# Minibinder design against Hahella ferredoxin

The target is ferredoxin from Hahella.

Target sequence: MGTINVKDLQGAEVKVQAVEGYSLMELLRDNGFEMAAICGGACICGTCHVYVRGENARHLPEPAYDEAELLETKPDYIEGVSRLACQINYAEELDGLTLELTEDN

Starting binder sequence: SAFYEKPIPMPANPTKRDLEMVFRYWQMAERFIVTDKRQIAQARKAGNKRRAAFWEEMLEDDLAAREFHRVNYYRALAILLANQ

The two are predicted to dock like this:
């Protein structure tokens, strides 16, 4: 169990508790962040687009082909930083990760 | 909500991985429904109509997603069991 830092569109940061076995999208919605997640995490809508930052982001695997392809359609895509929150499961090595919300949410 | 009106197709020959993935999607929808209801209640108590409307729409979408994934889970399971 650890924490992640969530930075909203206004730049405010909030620490949320993180639990292994849950996707970052699940953690965000459980903490009241307005994330549409229209496809329910099936990696087809992209409404869970976030920027992942922080030293521990280095532990993230590269996005899979389907995720990368969808991310690249986003007008605010940032290579190496843009991820779909539904495709990242929290693990202890991600403790302290920063998620920045995007306009896509 | 239009996305949930057109079901995502289940492959004709689903794999064990397909079954596991659709089960995860189903369980995620179940968790979202719990969150949606909590957020609606909190927004209504606070008098925040915009926020309540957002989560009410999410609840409607998540209920549809739960049903969609639940049906696909059992459909895939039946095919896999029949092919053993």
């Amino acid at each position: 169990m650890g924490t992640i830092n969530v930075k909203d569109l206004q730049g405010a940061e909030v620490k949320v508790q993180a639990v292994e076995g849950y996707s970052l999208m699940e953690l965000l919605r459980d903490n009241g962040f307005e994330m549409a997640a229209i496809c329910g995490g099936a990696c087809i809508c992209g409404t869970c687009h976030v920027y992942v930052r922080g030293e521990n982001a280095r532990h993230l695997p590269e996005p899979a082909y389907d995720e990368a392809e969808l991310l690249e359609t986003k007008p605010d895509y940032i290579e190496g930083v843009s991820r779909l929150a539904c495709q990242i499961n929290y693990a202890e090595e991600l403790d302290g990760l920063t998620l920045e919300l995007t306009e896509d949410n | 909500s239009a996305f949930y009106e057109k079901p995502i197709p289940m492959p004709a020959n689903p794999t064990k991985r397909d079954l596991e993935m659709v089960f995860r999607y189903w369980q995620m929808a179940e968790r979202f429904i719990v969150t949606d209801k909590r957020q609606i209640a909190q927004a209504r108590k606070a008098g925040n109509k915009r926020r309540a409307a957002f989560w009410e729409e999410m609840l409607e979408d998540d209920l549809a997603a739960r049903e969609f994934h639940r049906v696909n889970y059992y459909r895939a399971l039946a095919i896999l069991l029949a092919n053993q």

All structures here are computed, and every effect on binding is a prediction drawn from them, not a measurement.

## Helices 2 and 3 and the early loop

Y25N+F54Y is predicted to bind about as well as the starting design, which remains the reference, the design on which each mutant is built and against which it is judged. On binder helix 3, Tyr54 keeps the ring contact with target Glu34 and adds hydrogen bonds to the backbone of target Met35 and Ala36. On helix 2, the smaller Asn25 gives up the packing that Tyr25 has with target Gly41 and Ala42. The two effects may cancel.

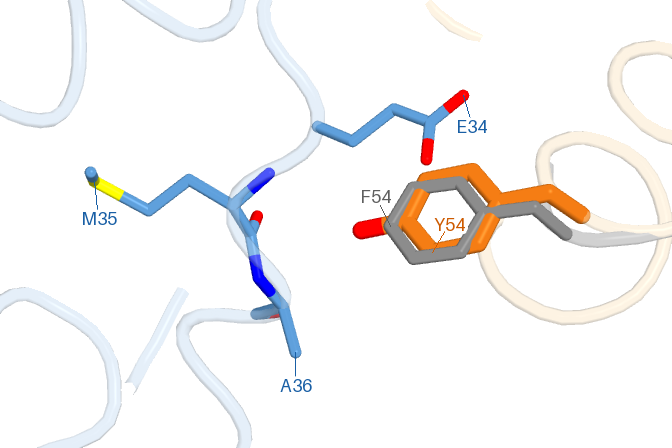
F54Y beside target Glu34, Met35 and Ala36, with the old side chain in gray, the new one in orange and the target's residues in blue. These views use one predicted model apiece and draw its polar contacts as dashes; the text counts only contacts that most of the models share.

R31M+Q39R+R50M+W55F is predicted to destabilize the complex and is dropped. In the reference, binder Arg50 forms a salt bridge with target Glu34, and binder Trp55 lies against target Arg29, Gly32 and Phe33, while binder Arg31 and Gln39 only graze the surface. The mutant cannot be placed reliably on the target. Methionine cannot keep the salt bridge, but any of the four changes could contribute.

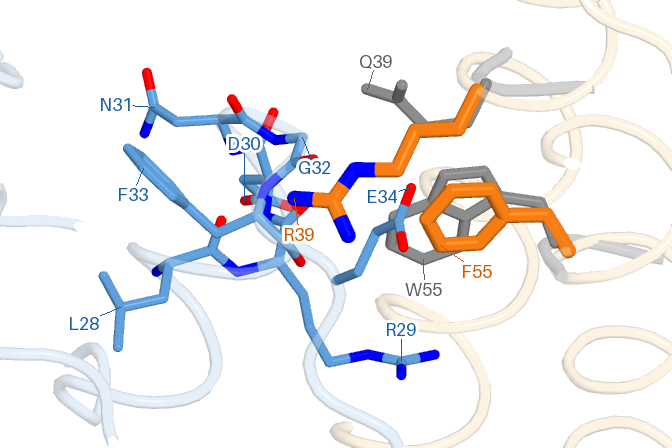
Q39R and W55F near target Arg29 through Glu34, with the mutant superimposed on the reference pose.

R24L+F32H+T35I+R50H is less likely to bind, by the model, so the reference stands. Binder Phe32 ordinarily covers target Met25, Glu26 and Arg29, and binder Thr35 also meets that arginine; binder Arg24 has no lasting partner. The mutant's binding position is uncertain. Histidine may be too small and polar at 32, and too short and weakly charged at 50 to pair with target Glu34.

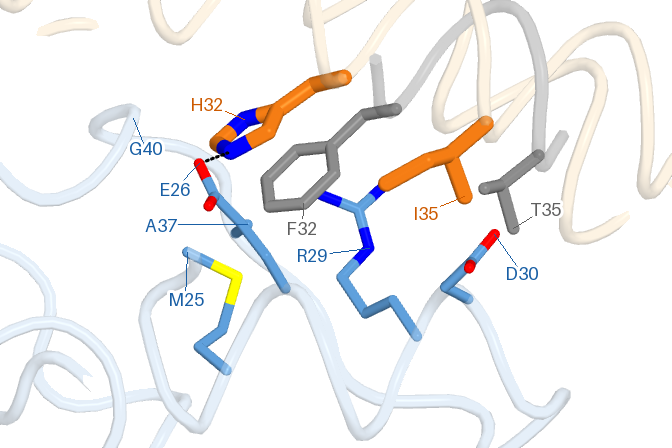
F32H and T35I facing target Met25, Glu26, Arg29 and Asp30.

I8L+R31I is a poorer predicted binder and is not kept. In the binder's early loop, Ile8 rests on target Ile44, while binder Arg31 on helix 2 only brushes target Glu26. Leucine branches differently, and isoleucine at 31 removes a positive charge near an acidic residue. Either could matter, but there is no dependable model of this complex to consult.

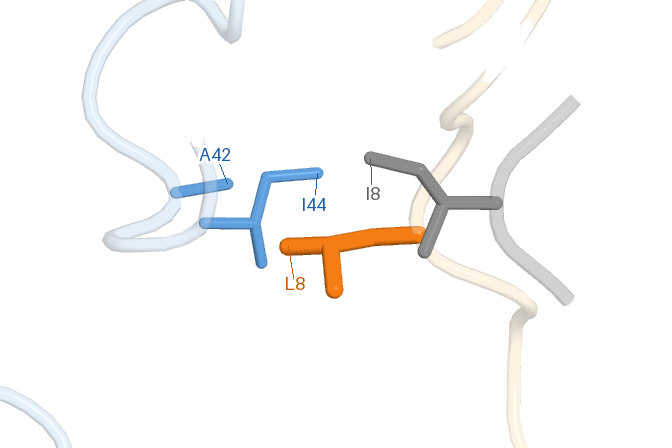
I8L next to target Ala42 and Ile44.

M58L is predicted to stabilize the complex and becomes the reference. From binder helix 3, methionine and leucine both sit against target Ala36, and elsewhere binder Ile8 gains a contact with target Ala42. Leucine is similarly hydrophobic but less flexible, so it may fill this spot with less loss of freedom.

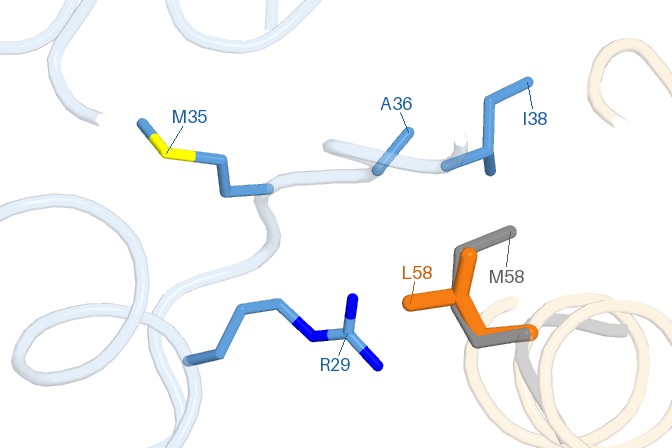
M58L among target Arg29, Met35, Ala36 and Ile38.

## Around target Arg29, Glu34 and the glycine-rich loop

D36N+R51M gives a predicted loss and is discarded. In the reference, binder Asp36 pairs with target Arg29, and binder Arg51 both pairs with target Glu34 and hydrogen-bonds to the backbone of target Gly32. The mutant has no well-defined placement. Neutral side chains cannot form these salt bridges, which is a likely cause, though the two changes are not tested separately.

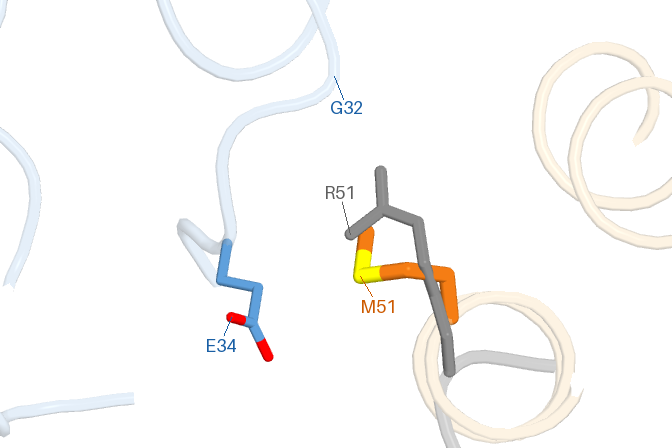
R51M beside target Gly32 and Glu34.

P7R+F32H is predicted to bind worse, leaving the reference unchanged. Binder Pro7 has only a glancing contact with target Ile44, whereas binder Phe32 lies across the target helix at Met25, Glu26 and Arg29. As with the earlier His32 mutant, the model cannot settle on a complex. This suggests that position 32 prefers a hydrophobic ring, although other changes accompany the histidine both times.

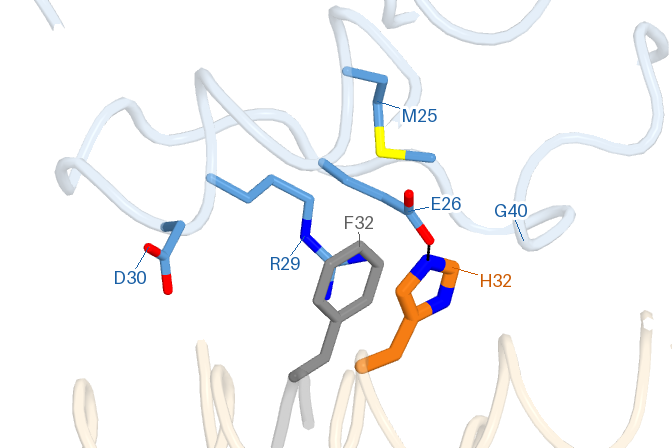
F32H opposite target Met25, Glu26, Arg29, Asp30 and Gly40.

I8E+Y25F+T35K+L77K is far less likely to bind, by the model, and is set aside. In the reference, binder Ile8 contacts target Ala42 and Ile44, binder Tyr25 meets target Gly40, and binder Thr35 skims target Arg29 and Asp30. Binder Leu77 has no regular contact with the target. With no trustworthy structure for the mutant, the causes are conjecture: Glu8 brings charge to a nonpolar patch, Phe25 lacks a hydroxyl, and Lys77 might disturb the binder's own fold.

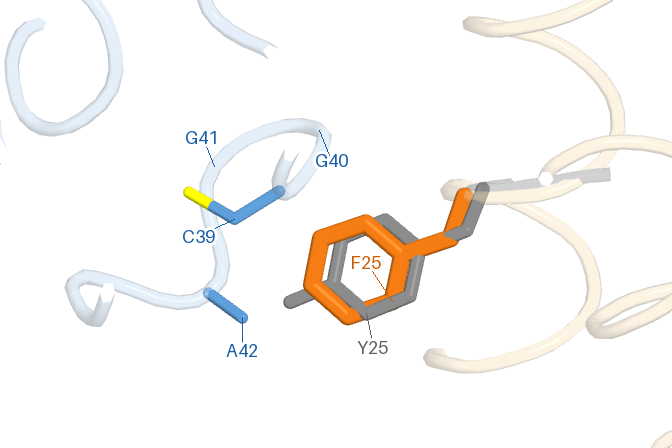
Y25F near target Cys39, Gly40, Gly41 and Ala42, with the mutant overlaid on the reference pose.

## The target backbone from Gly32 to Cys39

F3Y+F54Y is a better predicted binder, and both changes join Leu58 in the reference. On binder helix 1, Phe3 hardly reaches target Ile38 and Cys39, but Tyr3 packs against both and hydrogen-bonds to the Cys39 backbone. Binder Tyr54 stays on target Glu34 and adds hydrogen bonds to the backbone of target Met35, Ala36 and Asn105. Loops often leave backbone groups free to pair with a tyrosine hydroxyl. The result fits the idea that Y25N masks a benefit of F54Y in the first mutant, but neither tyrosine can be credited alone.

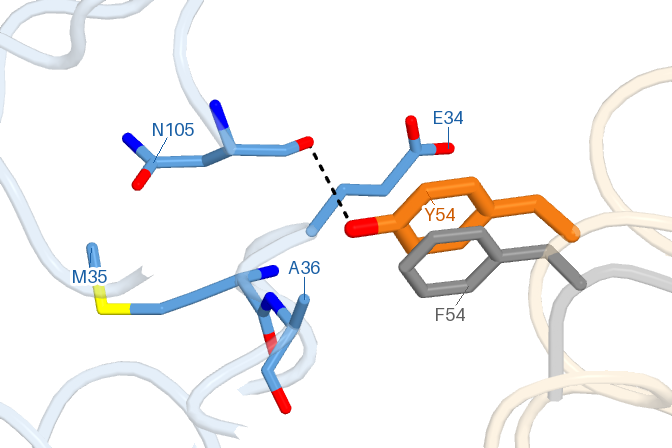
F54Y with target Glu34, Met35, Ala36 and Asn105.

K6R+D61N brings a predicted gain and is carried forward. Neither original residue has a persistent target contact. Binder Asn61, on helix 3, now lies against target Ile38 and hydrogen-bonds to its backbone, while binder Arg6 just grazes target Ile44. Elsewhere, binder Trp55 picks up packing with target Arg29, and binder Tyr3 loses its packing with target Cys39. Unlike aspartate, asparagine can donate a side-chain hydrogen bond, which makes D61N a plausible contributor, though it is not isolated.

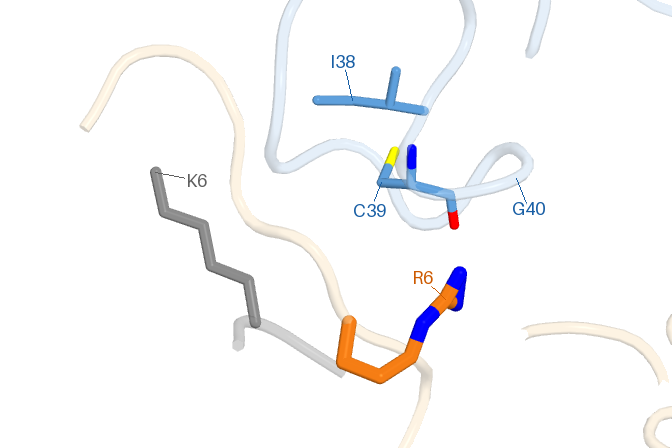
K6R shown with target Ile38, Cys39 and Gly40.

W55F leaves predicted binding essentially level, so the reference keeps tryptophan. Binder Trp55 spans target Arg29, Gly32, Phe33 and Glu34, whereas the smaller Phe55 reaches only Glu34. Binder Tyr3 also regains its packing with target Cys39. The wider footprint of tryptophan appears dispensable here.

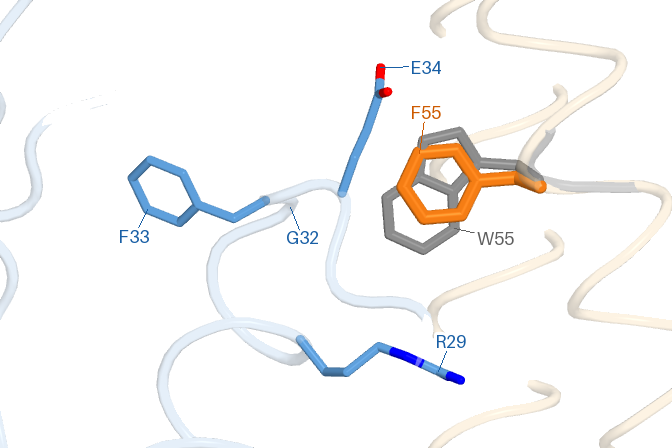
W55F facing target Arg29, Gly32, Phe33 and Glu34.

## The binder's N-terminal segment and helix 3

P7M+H69F is predicted to destabilize the complex and is not retained. Binder Met7 reaches target Ile44, where Pro7 has no stable contact, and binder position 69 lacks a steady partner before and after. Binder Tyr3 gains packing with target Cys39, while binder Asn61 loses its packing with target Ile38. These mixed shifts do not clearly explain the result.

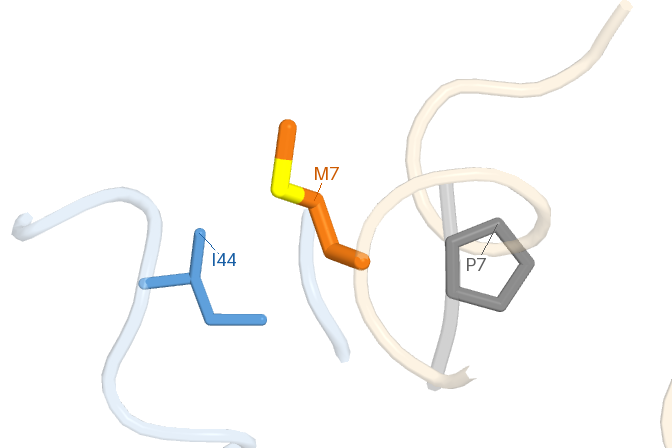
P7M beside target Ile44, with the reference binder superimposed on the mutant's pose.

With Y3V+Y4K, the design is predicted to bind worse, and the reference keeps both tyrosines. Binder Tyr3 rests on target Ile38, and binder Tyr4 lightly touches target Ile38 and Cys39. Neither Val3 nor Lys4 maintains a contact. Helix 1 probably relies on large rings to reach this target loop.

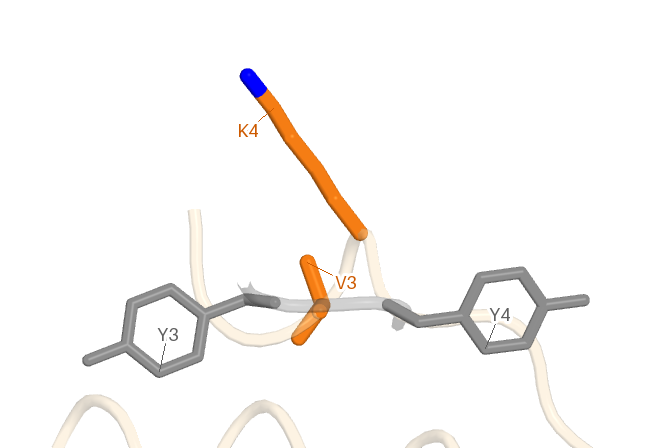
Y3V and Y4K, with the reference binder overlaid on the mutant's pose and no target residue near enough to draw.

T35M+Y54R produces a large predicted loss and is rejected. Binder Thr35 sits at the fringe of target Arg29 and Asp30, while binder Tyr54 supplies both packing against target Glu34 and hydrogen bonds to the target backbone. The mutant cannot be positioned with any certainty. Although arginine could in principle pair with glutamate, it may be a poor substitute for the rigid ring and hydroxyl. The bulkier Met35 could also be responsible.

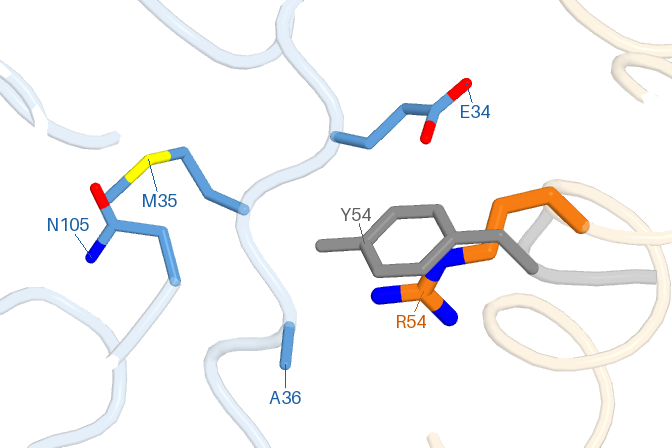
Y54R near target Glu34, Met35, Ala36 and Asn105.

A2W+P7M+Q27D+W55F is more likely to bind, by the model, and becomes the reference. Binder Ala2 and Pro7 have no steady partners, but Trp2 covers target Ile38, Cys39, Ile44 and Cys45, and Met7 meets target Ala42. Binder position 27 stays unengaged, and Phe55 again keeps only target Glu34. Binder Tyr3 gains packing with target Cys39, as does binder Tyr25 with target Gly40 and Gly41. Salt bridges from binder Arg24 to target Glu26 and from binder Arg31 to target Asp30 are lost.

W55F is neutral alone and P7M appears earlier in a poorer mutant, so burial of nonpolar surface by Trp2 is an attractive explanation. It remains an inference, because the four changes arrive together.

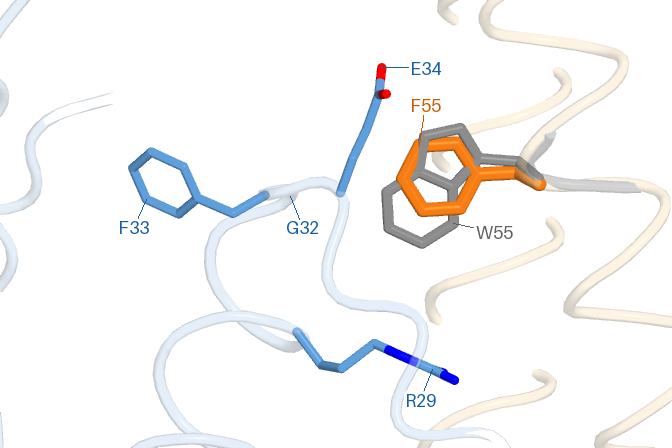
W55F alongside target Arg29, Gly32, Phe33 and Glu34.

L58E is predicted to destabilize the complex severely, so leucine stays. Binder Leu58 sits against target Ala36, and the glutamate mutant yields no reliable bound arrangement. Since both methionine and leucine are accommodated, the likely problem is the cost of pulling a carboxylate out of water into a nonpolar contact.

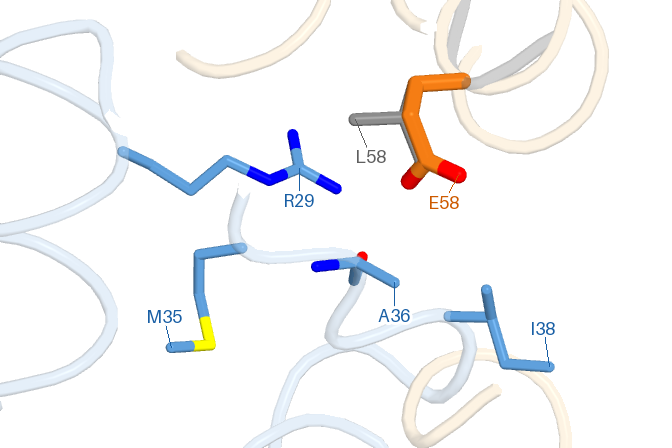
L58E among target Arg29, Met35, Ala36 and Ile38, with the mutant placed on the reference pose.

## The whole interface

The best design carries A2W+F3Y+K6R+P7M+Q27D+F54Y+W55F+M58L+D61N. It is predicted to bind far better than the starting design, and its interface is modeled with confidence.

Final binder sequence: SWYYERMIPMPANPTKRDLEMVFRYWDMAERFIVTDKRQIAQARKAGNKRRAAYFEELLENDLAAREFHRVNYYRALAILLANQ

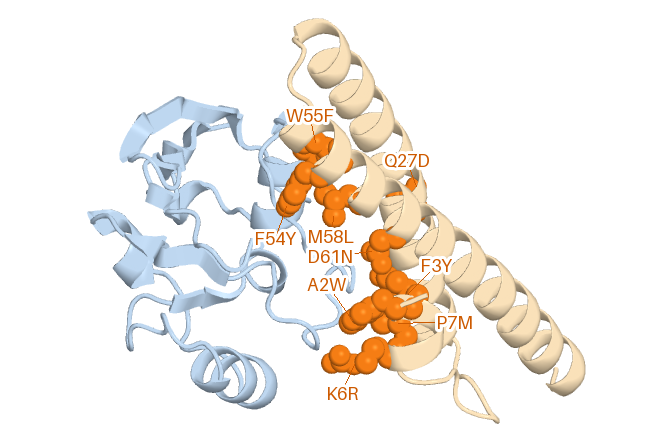
The final complex, with the target in pale blue, the binder in pale orange and side chains that differ from the start as orange spheres.

Along the target loop from Met35 to Cys45, the predictions favor nonpolar cover combined with hydrogen bonds to the backbone. Binder Trp2, Met7 and Leu58 provide the cover, and binder Tyr3, Tyr25, Tyr54 and Asn61 both pack and hydrogen-bond. The clearest evidence is at position 58, where single changes put leucine ahead of methionine and far ahead of glutamate. Most other preferences are inferred from combined changes.

On the target helix and the stretch after it, the predictions favor a hydrophobic ring at binder position 32, with complementary charges nearby. Binder Asp36 and Asp62 pair with target Arg29, binder Arg50 and Arg51 with target Glu34, and binder Arg31 with target Glu26. Binder position 55 accepts either phenylalanine or tryptophan.

The predictions argue against placing a negative charge at binder position 58, and possibly at 8. They also disfavor designs that neutralize the partners of target Arg29 and Glu34, put histidine at binder position 32, or remove the aromatic rings at binder positions 3, 4 and 54.